# Side-chain swaps in a minibinder against CheD

The target is the probable chemoreceptor glutamine deamidase CheD from bacteria.

Target sequence: MILFGESIDAQKDMSNLKVVGIGGWAVSNNREDILRTYALGSCVALILHHPMSRTMGLVHIVLPDPLCHVGKKHGKGYYASSAVPMLQREVCAAAGLSSSDSSGIIAKLVGGAAVIKIKNPFHFGERILREILQTLHRLHIPVVKQDTGGSISRTVSLYIESGDVLVKSPGTQKRPL

Starting minibinder: DERARHQRLLRRNAPEFRRFAAEAGLDPDIVQAIVDGDEDVDPESEEITFTQDFLAILRYRER

The predicted pose of the binder on its target:
Amino acid sequence: MILFGESIDAQKDMSNLKVVGIGGWAVSNNREDILRTYALGSCVALILHHPMSRTMGLVHIVLPDPLCHVGKKHGKGYYASSAVPMLQREVCAAAGLSSSDSSGIIAKLVGGAAVIKIKNPFHFGERILREILQTLHRLHIPVVKQDTGGSISRTVSLYIESGDVLVKSPGTQKRPL
Amino acid sequence: DERARHQRLLRRNAPEFRRFAAEAGLDPDIVQAIVDGDEDVDPESEEITFTQDFLAILRYRER
């Protein structure tokens, strides 16, 4: 697959791109890695970063929590209530920290837009964000940047070497968070 | 996996999905490719983001 503005050859020269799908997650401290997730409408990307170890984690969160006991099993990244503690533990493990040690970890949030107005105008983005913020507060993890809300879709890329987070929307250039 | 679950839900609701996508002015060829499960659709397209939000609403209504 050839992406506009990015060629396969350019990727081979600079980085190893890892794409995170809906409800998926990835963690890396490999300087050559780029972590990316596409198509954030109402979904929210949670980014956890431990700068001292150059460890970054990314999860693409779809819904705030299981609303009932339907018994449906989704991966740990699908619901905010499970995804936040899971990503914190995974970042700690990769950074060589105890799983209860959130010291030096910072959070960034991208997404939570309202791109559709249909029969049920509930904006899940706000509800997802609320659950994430409550859980981060309990974990003592500060949110240092946000690009959330509005009505646009977003793609986010994490560059492990620099710690940079870039956001892109259709018809625009990538920009720092 | 989540992709397969989402694809099944989308196909089950394809007439409603196509109608809402048409009302939103989205490209019907891209919309059909998404319904068909075509993995070559540009992941940065507005149609993909629309699809994910439509599916989130469907999941909410089922709860």

All structures and binding outcomes here are computed predictions, and none has been measured experimentally.

## The binder's loops and helix 3

The first trial pairs E44→D with F50→Y, and predicted binding is essentially unchanged. In the binder's loop, D44 keeps the glutamate's packing against target Y38 and its salt bridge to K168, and adds a hydrogen bond to T155. On helix 3, Y50 rests on target I116 as the phenylalanine does. Both swaps preserve the basic chemistry, and the starting sequence remains the working design.

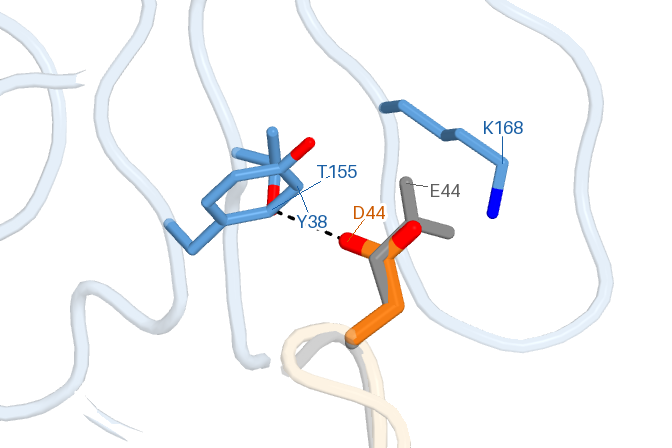
E44→D beside target Y38, T155 and K168, with the old side chain gray, the new one orange and target residues blue. Here and below, any dashes link polar atoms that lie close in one sampled model; only those that persist from model to model count as bonds in the text.

Combining E44→K with R63→V is predicted to weaken binding, and both swaps are dropped. The binder cannot be placed reliably, so there are no new contacts to read. A lysine where E44 pairs with target K168 would replace attraction with repulsion. But the binder also gives up R63, which lies against target L67 and C68, so neither swap can be blamed alone.

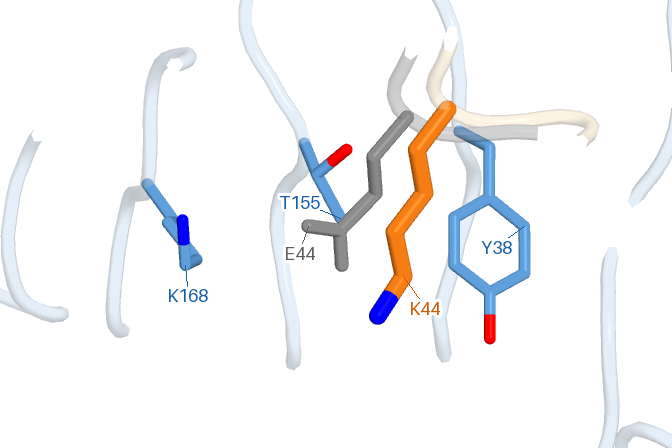
E44→K with target Y38, T155 and K168.

With Q52→N, on helix 3, the modelled interface improves greatly, and this becomes the working design. Like the glutamine, N52 packs against target I22 and hydrogen-bonds to the backbone of A39. Binder I48 gains contact with target A39, while binder E46 leaves P170 and binder T49 and D53 leave V115. The shorter amide may let the helix seat better, though the contacts do not account for so large a gain.

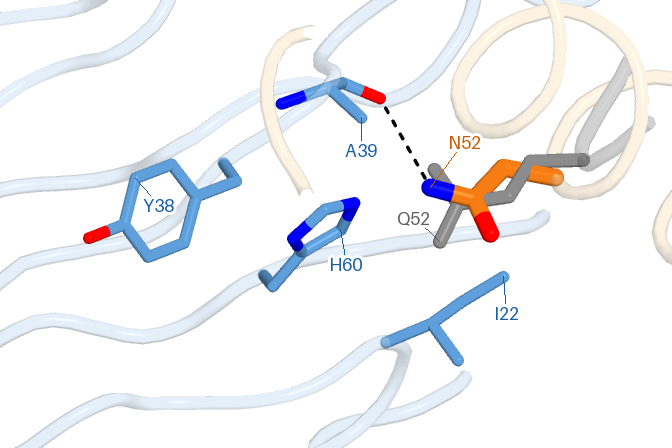
Q52→N among target I22, Y38, A39 and H60.

R59→H, further along helix 3, makes little difference to the modelled interaction and is not kept. The arginine both packs against target Y78 and hydrogen-bonds to it, whereas the histidine only packs. That hydrogen bond therefore seems to contribute little.

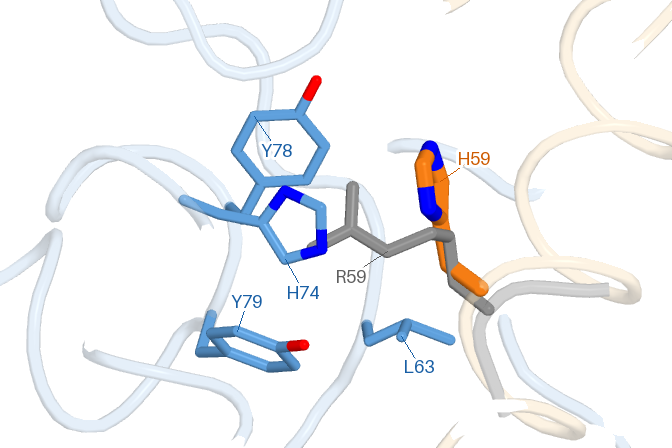
R59→H near target L63, H74, Y78 and Y79.

At the binder's C-terminus, R63→Q is predicted to strengthen binding and joins the working design. The arginine lies against target L67, while the glutamine only grazes V70, and binder T49 regains target V115. A neutral end residue may suit this partly hydrophobic loop better than a charged one, but the local contacts offer no clear explanation.

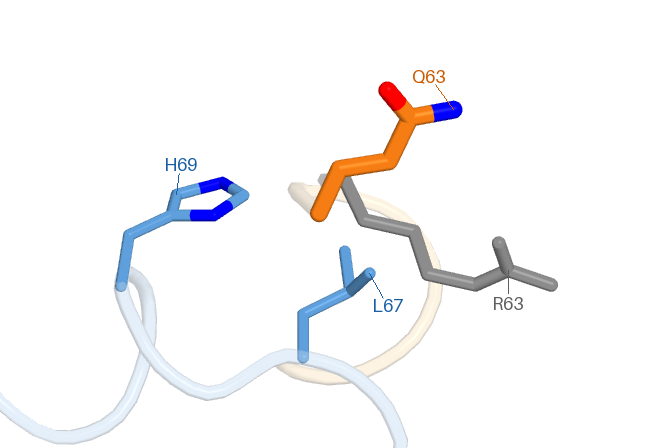
R63→Q with target L67 and H69.

The modelled interface holds steady with P43→A, and the proline stays. Either side chain at this binder loop position packs against target Y38, and with the alanine, binder Q63 also reaches target L67. A small nonpolar group appears sufficient against the tyrosine, without proline's rigidity.

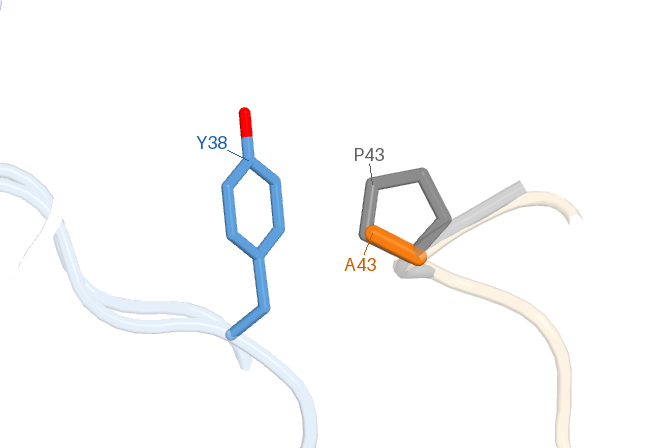
P43→A against target Y38.

A56→N, in the middle of helix 3, makes the modelled interaction much weaker and is discarded. The alanine sits against target F124. The asparagine keeps that contact and adds a hydrogen bond to the backbone of target V62, but binder Y60 loses target L63, H6 loses its packing on target Y78, and E44 its packing on target K168. Despite new contacts elsewhere, a larger, polar side chain probably disturbs a close fit here.

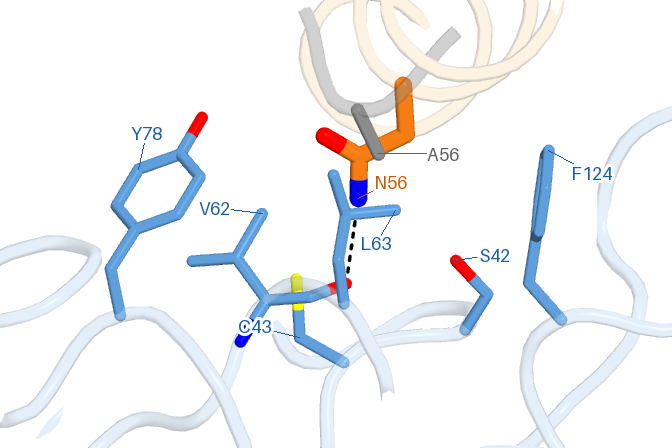
A56→N surrounded by target S42, V62, L63 and F124.

## Helix 1 and the start of helix 3

When F20→L and I48→A are made together, the modelled interface improves, and both enter the working design. On helix 1, F20 has no consistent contact with the target, whereas L20 packs against I118. On helix 3, shortening I48 leaves only a glancing contact with target A39. Binder E2 gains a hydrogen bond to target Y78, and binder R59 and E62 make new contacts with H74, although H6 stops packing on Y78. The benefit cannot be assigned to either swap alone.

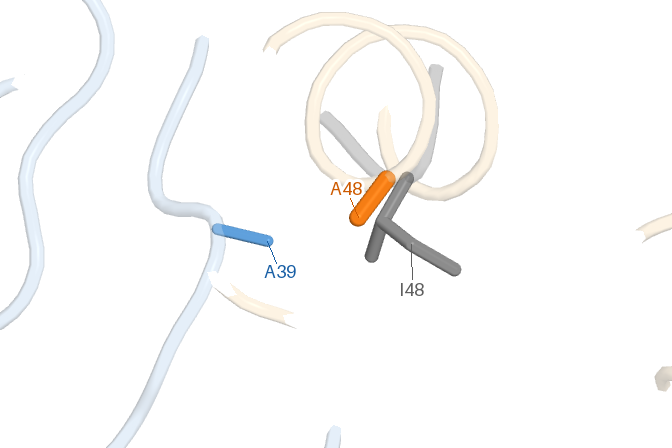
I48→A next to target A39.

E2→W, near the binder's N-terminus, is predicted to weaken binding, so the glutamate stays. The tryptophan gives up the hydrogen bond to target Y78 and lies instead against target G5 and E6. Binder R59 also loses its hold on Y78, and binder E62 its packing on H74. The new surface seems a poor exchange for the contacts around these aromatic residues.

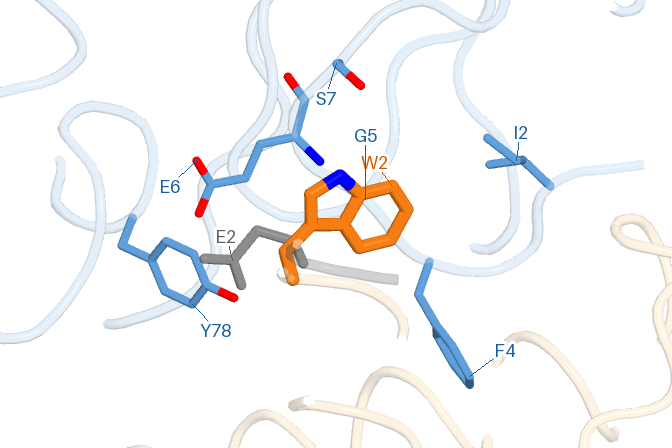
E2→W with target G5, E6 and Y78.

## Helix 3 near target I22, A39 and I116

With T49→F, the modelled interface deteriorates sharply, and the swap is rejected. The binder's threonine fits against target A39, V115 and S153, while the phenylalanine variant has no dependable bound position. The likeliest reading is that a site suited to a small side chain cannot take an aromatic ring.

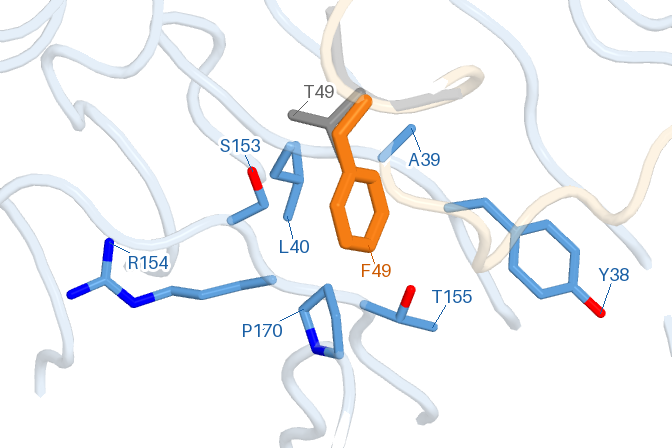
T49→F among target A39, L40, S153 and T155.

F54→Y leaves predicted binding about where it was and is not adopted. Both rings only brush target I116. This binder position seems peripheral enough that an added hydroxyl neither helps nor interferes.

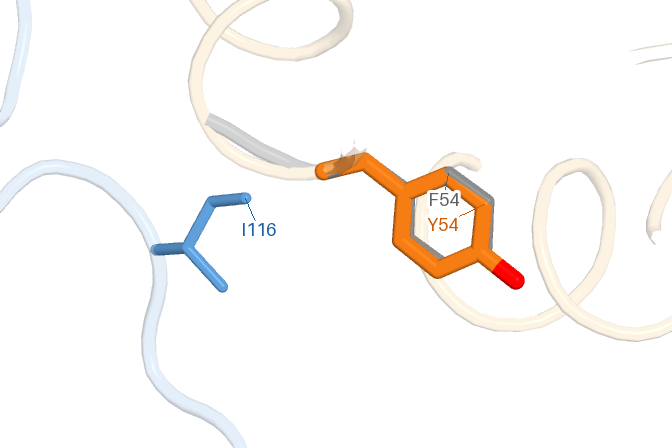
F54→Y beside target I116.

The modelled interaction gets far weaker with N52→W, and the asparagine is retained. The tryptophan packs against target L3, F4, I22 and A39, but the hydrogen bond to the A39 backbone is gone. Binder I34 and T51 also meet the target's N-terminal segment, while binder H6 and L55 lose target I22 and H6 loses its hydrogen bond to Y78. The bulky ring probably pushes its neighbours off their usual partners.

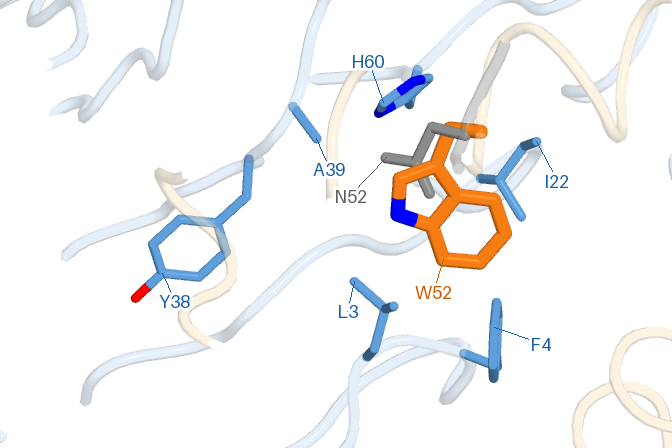
N52→W with target L3, F4, I22 and A39.

## Helix 3 from target A39 to H74 and Y78

R59→L makes the modelled interaction stronger and is carried into the working design. The leucine gives up the arginine's side-chain hydrogen bonds to target H74 and Y78, but keeps the packing on both and the backbone hydrogen bond to H74. It also reaches target L63. Binder R5 now hydrogen-bonds to H74 and Y78, and binder A24 meets target K117, although binder I57 and E62 lose some packing. Leucine plausibly fills this greasy, aromatic site better while R5 takes over the polar role.

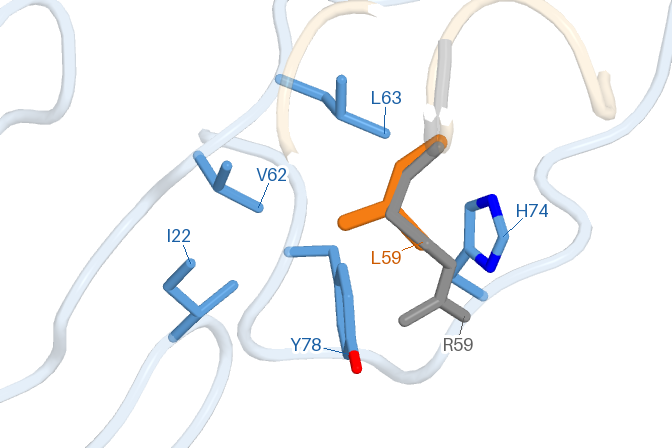
R59→L among target L63, H74 and Y78.

N52→A is predicted to weaken binding severely and is set aside. No reliable complex emerges. Alanine cannot make the asparagine's side-chain hydrogen bond to the target A39 backbone, and it offers less surface to I22. Taken with glutamine and tryptophan, this suggests that binder position 52 needs both a polar group and the proper length.

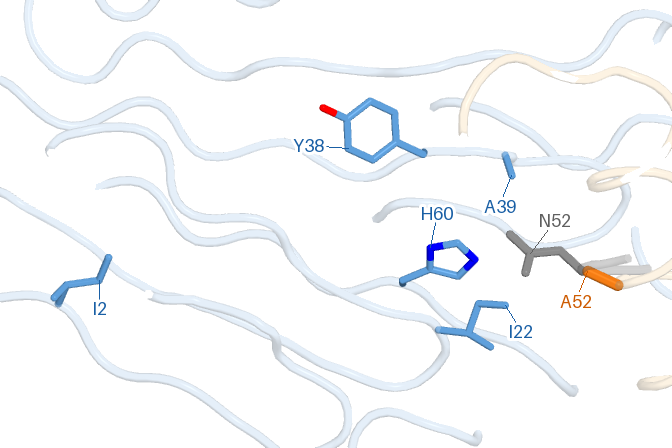
N52→A with target I22, Y38, A39 and H60.

The modelled interface also deteriorates greatly with E62→A, at the end of helix 3, so E62 remains. The variant cannot be docked with confidence. The glutamate's contact is a backbone hydrogen bond to target K73, which alanine could in principle keep, so the contacts do not explain the loss. Its negative charge may matter near the lysine, but that is conjecture.

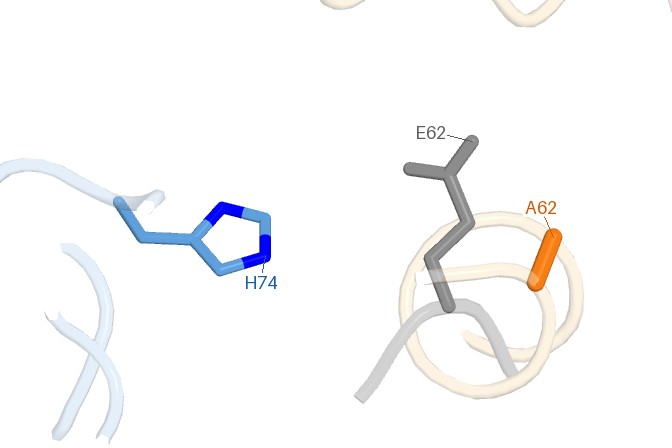
E62→A near target H74.

L59→T brings a large drop in predicted binding, and the leucine is kept. The threonine still touches target L63 and H74 but loses Y78 and the backbone hydrogen bond to H74. The binder shifts, making fresh contacts around target I116 and I118 while its A24 leaves K117 and its Y60 leaves P64. Arginine, histidine and leucine all reach Y78, so threonine is probably too short, and its β-branching also suits a helix less well.

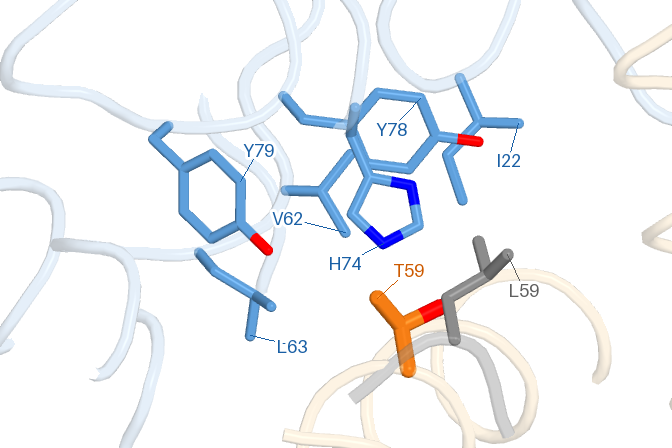
L59→T with target L63, H74, Y78 and Y79.

A48→E has no appreciable effect on the modelled interaction, and the working design keeps the alanine. Either residue makes only marginal contact with target A39, though with the glutamate, binder E46 packs against target P170. Position 48 appears to lie at the rim, where a charge is tolerated.

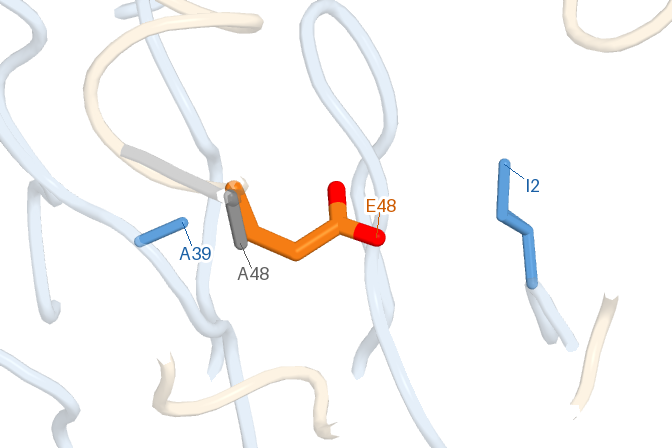
A48→E near target I2 and A39.

## The complex and what CheD favors

The best design carries F20→L, I48→A, Q52→N, R59→L and R63→Q. It is predicted to bind far more strongly than the starting sequence, with a confidently modelled interface.

Final sequence: DERARHQRLLRRNAPEFRRLAAEAGLDPDIVQAIVDGDEDVDPESEEATFTNDFLAILLYREQ

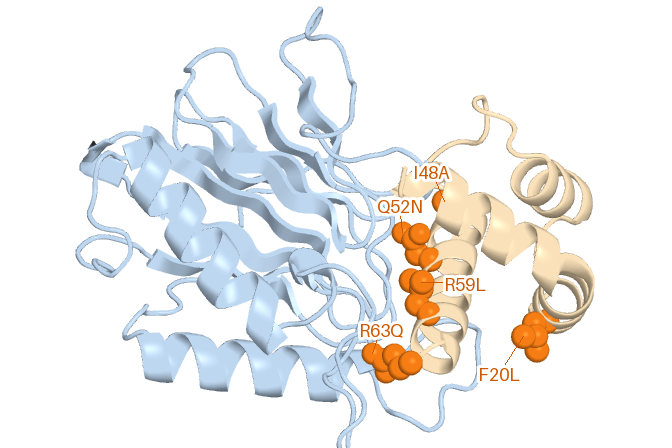
The final complex, with the target pale blue, the binder pale orange and side chains that differ from the start shown as orange spheres.

The predictions favor a closely fitted helix 3. Binder position 52 does best with a short amide that packs on target I22 and hydrogen-bonds to the A39 backbone. Positions 49 and 56 favor small side chains, threonine against target A39 and S153 and alanine against F124. Position 59 favors leucine, which spans target L63, H74 and Y78. Binder D53 hydrogen-bonds to target S42, and binder Y60 packs on L63, P64, F122 and F124, though neither is tested by a swap.

Around this core, the predictions favor glutamate at binder positions 2 and 62, glutamine over arginine at 63, and probably an acid at 44 facing target K168. Binder R5 and H6 supply further hydrogen bonds to target Y78. Positions 43, 48, 50 and 54 tolerate the alternatives tried.

The swaps to avoid, by these predictions, are bulky aromatics at 2, 49 or 52, asparagine at 56, and shortened side chains such as alanine at 52 or 62 and threonine at 59. An added hydrogen bond or a broader contact seems to be of little use when it disturbs the seating of the helix.